The target was bacterial elongation factor P.

Target sequence: MELSDLKKIGLIIKLDNKPFQILEFSHERTAQRQATVKTKLKNLITGQVLEKTFSSSDKIEEAEIKKEKTSFLYQKGDEYYFLNQENFEQFPLKKEILKEKTNFLKEGLESVILFFENQPLDLELPKKVDLKVISAPPAVRGDSANVPTKIVTLETGLELKAPIFIKTGDLVRVNTETGEYVERVLK

Starting minibinder sequence: DESPATKYLKSLLRMLIKHGIIDRRKARRIMRKSRRILRKNPHARGKELKRVMKKILKIVLKVMRQ

A model of the two together, with the target as the first chain:
Amino acid sequence: MELSDLKKIGLIIKLDNKPFQILEFSHERTAQRQATVKTKLKNLITGQVLEKTFSSSDKIEEAEIKKEKTSFLYQKGDEYYFLNQENFEQFPLKKEILKEKTNFLKEGLESVILFFENQPLDLELPKKVDLKVISAPPAVRGDSANVPTKIVTLETGLELKAPIFIKTGDLVRVNTETGEYVERVLK
Amino acid sequence: DESPATKYLKSLLRMLIKHGIIDRRKARRIMRKSRRILRKNPHARGKELKRVMKKILKIVLKVMRQ
């Protein structure tokens, strides 16, 4: 691929047989008139960030990323087991890959697994997930009444701010990108 | 002689029961809801089998979420 193709935040390239995502880039020009692109790259396997500058003489490969639908089944230790809906096989993902995404995994949740050359790389969650409240404190009477929220605990263990009318047993919609309450789900 | 889709479904249900994801009542409900699809496609192969298995999987996942 061309040097100019690196000017795309989110592009995933292959370096040393590993997938790196472009987080930032900037144009640079040397006194020798050679164009370069300075990039900030995230290793999608390790999560480590590095800086690398590319020139037109560099051979740059786009990473081959495959997306497949999955369903979450269950957790065992630090492994989370999914069912691949395309080939009907089960596979685990470790908590290190999933990180805070485990806060949204309830049994049967549909999501998309990303593969780099047949290696599971990351999980794309739905933007919103409906989760059951397992603990909510009683509504606190406030004299100034300007704080309409409280911390509730959801079935996955996630704690978040929710309106004071939310009760244990309610189903709430959560933004999986922010971890924040969206609305109460009505049946 | 059971179809491949039926064998897969039974194996999946046993695994789900073993890990406590569904109980036997939910497993029977999944089998009941799947019966017509399985009867209509006893010899499905290739793309047809994949289509049948996806339909069955949708039933499984729907019941799991209840």
């Amino acid at each position: 691929m061309e040097l100019s193709d690196l000017k795309k935040i989110g592009l995933i390239i292959k370096l040393d047989n590993k997938p790196f995502q472009i987080l930032e880039f900037s144009h640079e020009r040397t006194a020798q008139r050679q164009a370069t692109v300075k990039t900030k790259l995230k290793n999608l396997i390790t999560g480590q960030v590095l800086e690398k500058t590319f020139s037109s003489s560099d051979k740059i490969e786009e990473a081959e990323i495959k997306k497949e639908k999955t369903s979450f089944l269950y957790q065992k230790g630090d492994e989370y087991y999914f069912l691949n809906q395309e080939n009907f096989e089960q596979f685990p993902l470790k908590k290190e890959i999933l990180k805070e995404k485990t806060n949204f995994l309830k049994e049967g949740l549909e999501s998309v697994i990303l593969f780099f050359e047949n290696q599971p790389l990351d999980l794309e969650l739905p933007k919103k997930v409906d989760l059951k409240v397992i603990s909510a404190p009683p509504a606190v009477r406030g004299d100034s009444a300007n704080v309409p929220t409280k911390i509730v605990t959801l079935e996955t263990g996630l704690e978040l701010k929710a309106p004071i009318f939310i009760k244990t047993g309610d189903l709430v919609r959560v933004n999986t990108e922010t971890g924040e309450y969206v609305e109460r789900v009505l049946k | 002689d059971e179809s491949p889709a039926t064998k897969y479904l039974k194996s999946l249900l046993r695994m789900l029961i073993k890990h406590g994801i569904i109980d036997r009542r939910k497993a029977r409900r999944i089998m009941r809801k799947s019966r017509r699809i399985l009867r209509k496609n006893p010899h499905a192969r290739g793309k047809e089998l994949k289509r049948v298995m996806k339909k069955i999987l949708k039933i499984v996942l729907k019941v799991m979420r209840q």

All structures and binding effects described here came from computation rather than measurement.

## Mutant 1: Leu16→Ala/Leu61→Ala

The starting design served as the first template. Its Leu16, in helix 1, grazed target Leu73, and its Leu61, in helix 3, rested against target Ser71. With both cut to alanine, binding was predicted to be far poorer. No reliable pose emerged. Lost hydrophobic bulk may have weakened the interface or the binder's own core, but neither mutation could be blamed alone.

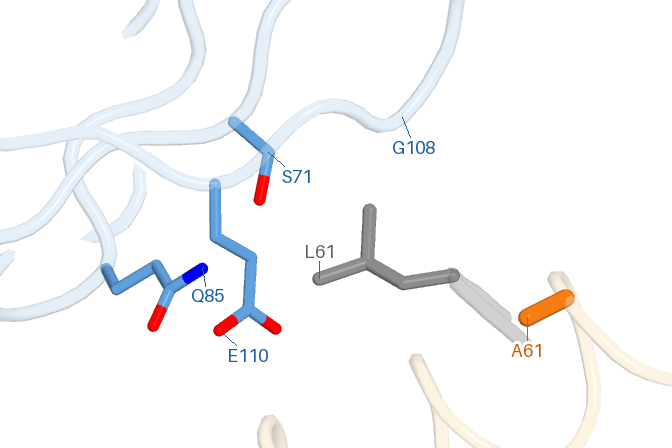
Leu61→Ala, with the old side chain gray, the new one orange, and target Ser71, Gln85, Gly108 and Glu110 blue. Here and below, any dashes link polar atoms that lie close in one sampled model; the text counts only contacts that most of the models share.

## Mutant 2: Arg65→Phe

Binder Arg65, in helix 3, lay against target Gly108 and hydrogen-bonded to its backbone. Under Arg65→Phe, predicted affinity moved sharply downward. The complex could not be modelled with confidence, though phenylalanine's inability to donate that hydrogen bond offered a plausible cause.

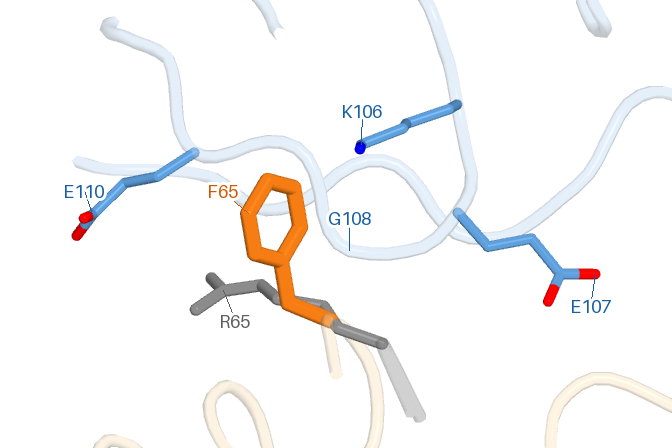
Arg65→Phe beside target Lys106, Glu107 and Gly108.

## Mutant 3: Met15→Gln

Met15, in the binder's first helix, leaned on target Tyr74. Versus the template, Met15→Gln was predicted to bind better, and it was carried forward. Glutamine hydrogen-bonded to target Tyr74 and Gln90, while binder Met64 gained contact with target Leu73. An amide probably suited these polar partners better than methionine's thioether.

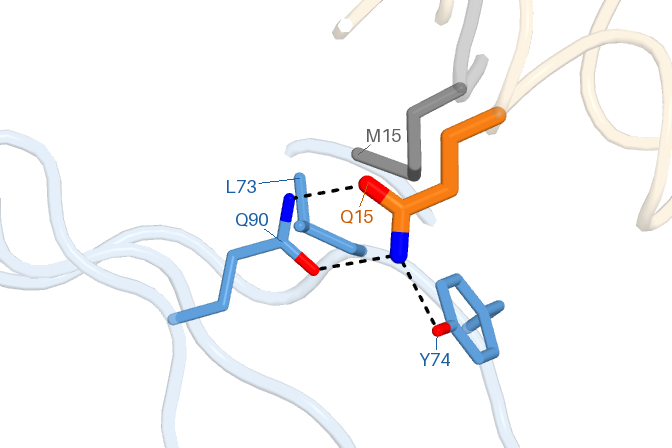
Met15→Gln with target Leu73, Tyr74 and Gln90.

## Mutant 4: Leu61→Phe

The template's Leu61 sat against target Ser71. Carrying Leu61→Phe, the binder was expected to attach more firmly, and this mutant became the template. The pose shifted, with the ring settling on target Leu73, Glu107 and Gly108, where a flat face may have fitted better than a branched chain. Binder Leu12 now reached target Gln90, and binder Leu16 met target Tyr74, although the binder's hydrogen bonds to target Gln90 and the Phe88 backbone were lost.

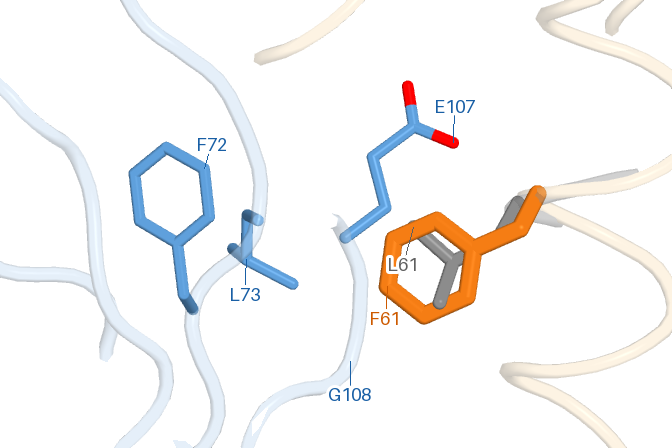
Leu61→Phe near target Leu73, Glu107 and Gly108, with the old binder overlaid on the new pose.

## Mutant 5: Met53→Ile/Leu57→Glu

In binder helix 3, Met53 touched target Phe88 and Leu57 touched target Leu83. Grafting both mutations onto the template loosened its predicted grip. Ile53 kept its contact, but Glu57 only skimmed target Ser71, Leu73 and Leu83. A carboxylate beside leucines was a likely penalty, although its effect was not isolated.

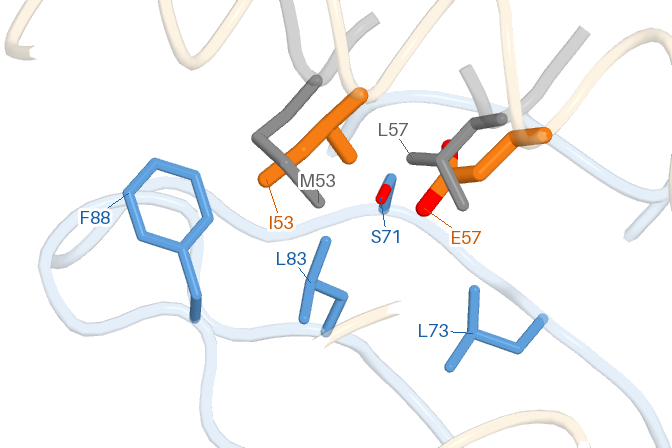
Met53→Ile/Leu57→Glu facing target Ser71, Leu73, Leu83 and Phe88.

## Mutant 6: Lys50→Gln

Binder Lys50, in helix 3, formed a salt bridge with target Glu86 and lay along target Phe88. For the modelled complex, Lys50→Gln was roughly affinity-neutral, and it was not kept. Glutamine made only glancing contact with that region, suggesting that the salt bridge had contributed little, as is common when water competes for charges.

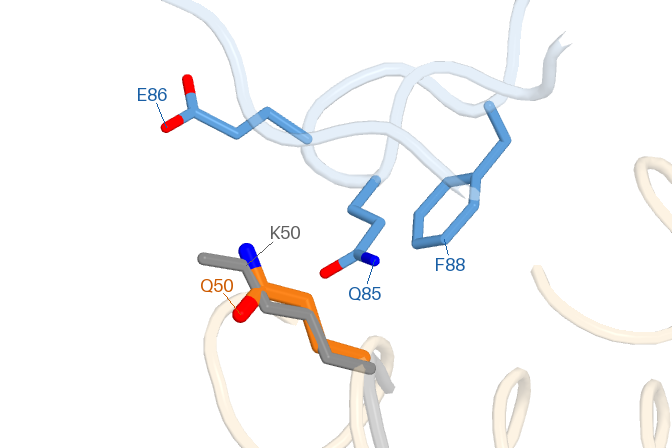
Lys50→Gln near target Gln85, Glu86 and Phe88.

## Mutant 7: Leu12→Lys/Phe61→Met

Binder Leu12, in helix 1, contacted target Gln90, while binder Phe61 covered target Leu73, Glu107 and Gly108. With both mutations made, computed binding was much poorer. No trustworthy pose remained to show whether the added charge, the missing ring or both were responsible.

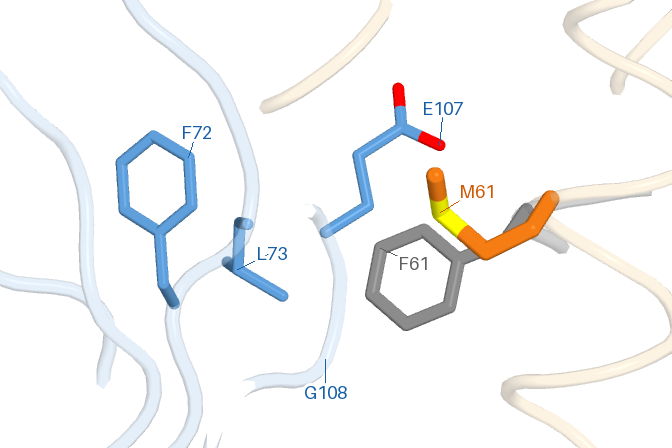
Phe61→Met overlaid on the earlier pose, with target Leu73, Glu107 and Gly108.

## Mutant 8: Tyr8→Glu

Tyr8, in binder helix 1, rested on target Phe88. Under Tyr8→Glu, predicted affinity hardly moved, and the template stood. Glutamate still touched that ring, presumably through its methylene groups, while binder Leu12 parted from target Gln90. An aromatic residue therefore seemed dispensable here.

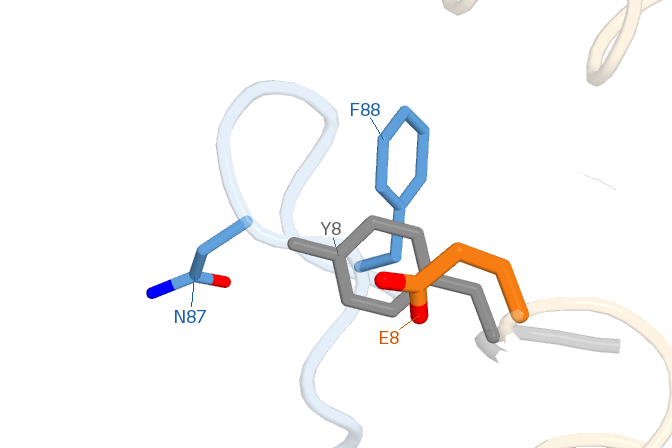
Tyr8→Glu beside target Asn87 and Phe88.

## Mutant 9: Phe61→Trp

The binder's Phe61 lay across target Leu73, Glu107 and Gly108. Compared with the template, Phe61→Trp bound worse in the prediction. Tryptophan retained those partners and added target Ser71, so the contacts did not explain the decline. The larger indole may have fitted awkwardly.

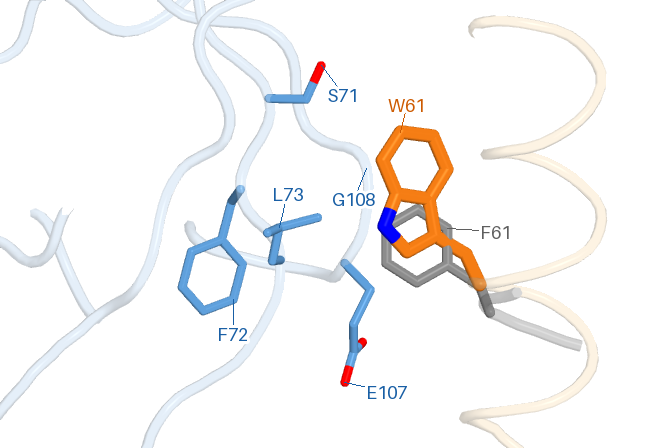
Phe61→Trp against target Ser71, Leu73, Glu107 and Gly108.

## Mutant 10: His19→Leu/Phe61→Leu

Binder His19, in helix 1, touched target Tyr74, Lys76 and Tyr81, hydrogen-bonding to Tyr74 and, through its backbone, to Lys76. Binder Phe61 occupied the patch around target Leu73. With leucine at both positions, the binder was expected to attach less firmly. In a shifted pose, Leu19 kept only packing against target Tyr74, and Leu61 returned to target Ser71. The reversal of mutant 4 probably contributed, and the lost hydrogen bonds may have too.

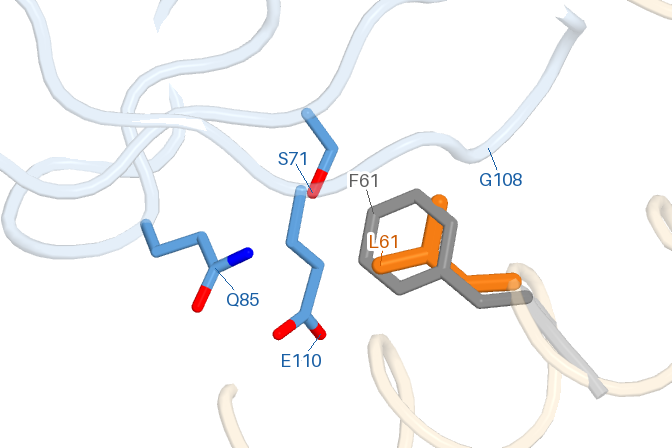
Phe61→Leu near target Ser71 and Gly108, with the old binder overlaid on the new pose.

## Mutant 11: Leu12→Pro

The template's Leu12 leaned against target Gln90. Introducing proline greatly loosened the modelled grip. A backbone hydrogen bond to target Gln90 appeared, but proline lacks the amide hydrogen that a helix relies on, and it probably destabilized helix 1.

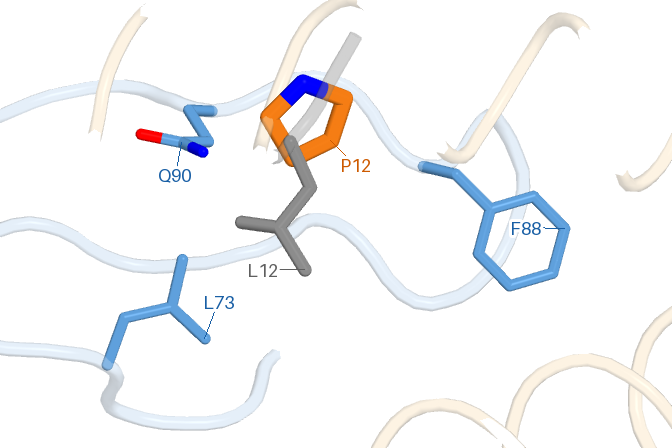
Leu12→Pro with target Leu73, Phe88 and Gln90.

## Mutant 12: Ile21→Glu

Ile21, in the loop after binder helix 1, touched target Tyr74. For the computed complex, Ile21→Glu was an affinity-reducing change. Glutamate maintained that contact but sat close to target Glu107, so repulsion between the acids was a likely cause. A salt bridge from binder Lys54 to target Glu110 also disappeared.

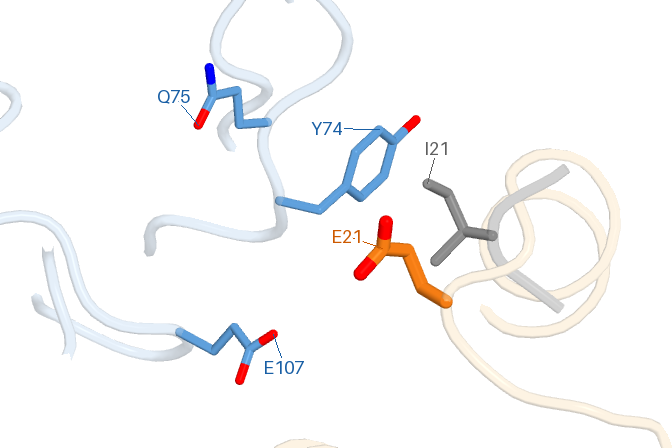
Ile21→Glu near target Tyr74, Gln75 and Glu107.

## Mutant 13: Phe61→Arg

Binder Phe61 spanned target Leu73, Glu107 and Gly108. With arginine in its place, binding was predicted to be far poorer. The new side chain contacted only target Gly108 and formed no salt bridge with neighbouring Glu107. A flexible, charged chain apparently could not replace the ring's hydrophobic packing.

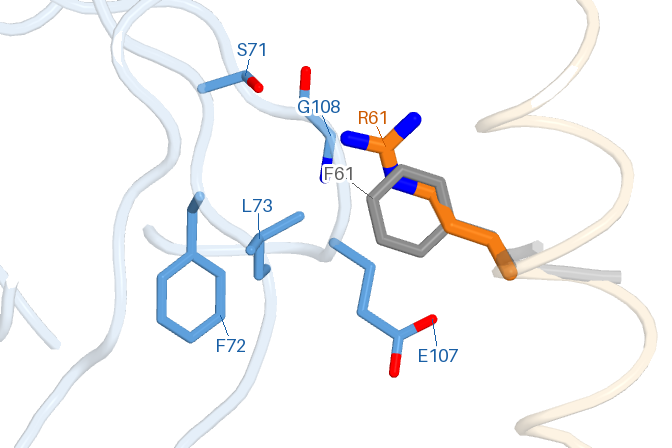
Phe61→Arg beside target Leu73, Glu107 and Gly108.

## Mutant 14: Tyr8→Phe/His19→Asp

Binder Tyr8 touched target Phe88, and binder His19 sat among target Tyr74, Lys76 and Tyr81. Under the paired mutations, predicted affinity moved upward, and both entered the template. Phe8 reached target Leu83 as well as Phe88. Asp19 preserved the hydrogen bond to target Tyr74 and added a salt bridge with target Lys76, while binder Gln15 regained hydrogen bonds to target Tyr74 and Gln90. Charge pairing and nonpolar packing could both have helped, but their shares were not separated.

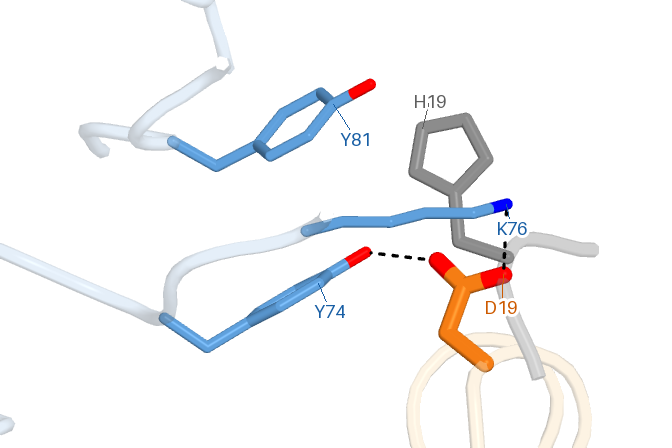
His19→Asp with target Tyr74, Lys76 and Tyr81.

## Mutant 15: Met53→Arg

Binder Met53 lay against target Phe88. Versus the new template, Met53→Arg was predicted to bind about equally well, and methionine stayed. Arginine met the same ring, probably because its long chain offered a similar surface, while binder Phe8 lost touch with target Leu83.

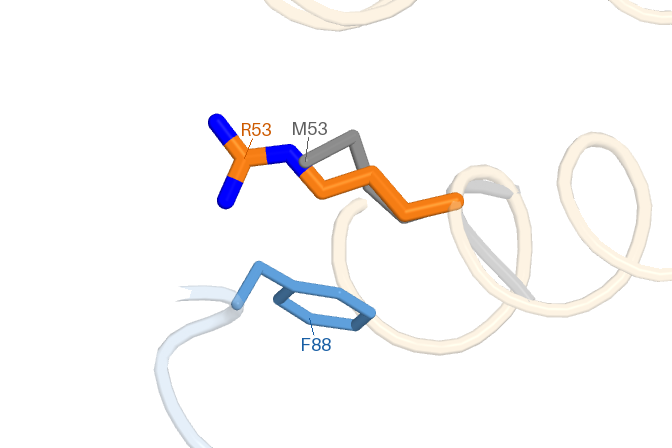
Met53→Arg next to target Phe88.

## Mutant 16: Leu16→Val/Leu57→Tyr

Binder Leu16 contacted target Tyr74, and binder Leu57 bridged target Leu83 and Phe88. Bearing both mutations, the binder was expected to hold on less firmly. Each new residue kept the same partners, but elsewhere contacts rearranged, and binder Gln15 lost its hydrogen bond to target Gln90. Valine's weaker helix preference or tyrosine's bulk might have been responsible.

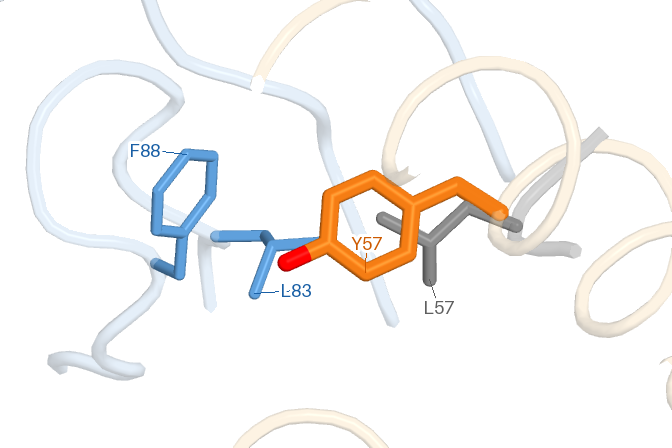
Leu57→Tyr against target Leu83 and Phe88.

## Mutant 17: Gln15→Val/Ile21→Tyr

Binder Gln15 hydrogen-bonded to target Tyr74 and Gln90, and binder Ile21 rested on the same tyrosine. Grafting this pair onto the template severely weakened its predicted grip. Both replacements touched target Tyr74, and Tyr21 hydrogen-bonded to the backbone of target Gln75. However, the glutamine's hydrogen bonds were gone, and binder Asp19 lost its hold on target Tyr74. The breakdown of this polar network was a likely cause, though neither mutation was tested alone.

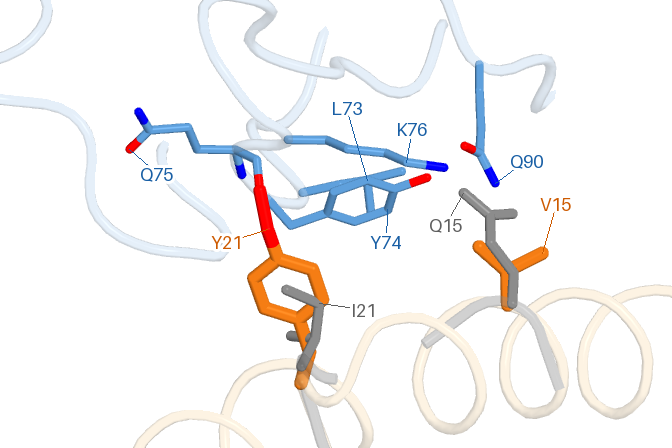
Gln15→Val/Ile21→Tyr around target Tyr74, Gln75 and Gln90.

## The final design

The best design overall was mutant 14, carrying Tyr8→Phe/Met15→Gln/His19→Asp/Leu61→Phe. Its interface was modelled with confidence, and it was predicted to bind far better than the starting design.

Final sequence: DESPATKFLKSLLRQLIKDGIIDRRKARRIMRKSRRILRKNPHARGKELKRVMKKILKIVFKVMRQ

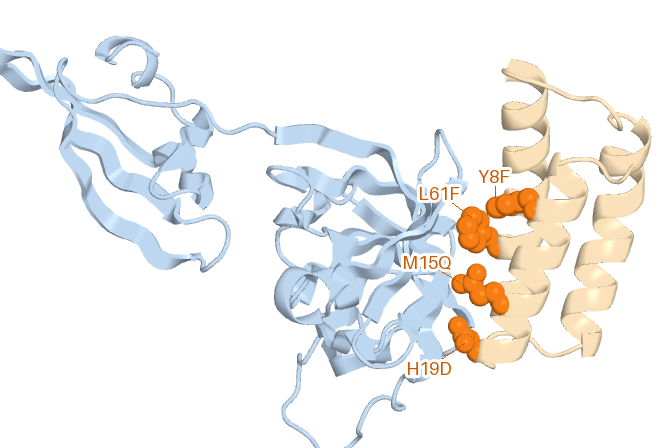
The final complex, with the target pale blue, the binder pale orange and the mutated side chains as orange spheres.

## What the target wanted

The predictions favored phenylalanine at binder position 61, against target Leu73, Glu107 and Gly108, over leucine, tryptophan or arginine. Around target Tyr74, they favored hydrogen-bonding partners flanked by the binder's nonpolar Leu16 and Ile21. Binder Gln15 helped on its own, whereas binder Asp19, paired with target Lys76, was supported only in combination with Phe8.

Target Leu83 and Phe88 were covered by the binder's hydrophobic Phe8, Met53 and Leu57. This region was partly forgiving, since binder positions 8, 50 and 53 each accepted a polar or charged substitute with little predicted change. Binder Arg65, which ended up paired with target Glu155 despite nearby target Lys106, was strongly preferred to phenylalanine in the starting design.

The predictions argued against proline within helix 1 and an acid at binder position 21, near target Glu107. With less certainty, because the mutations came in pairs, they also discouraged shrinking binder Leu16, removing the amide of Gln15, or replacing Leu57 with glutamate or tyrosine.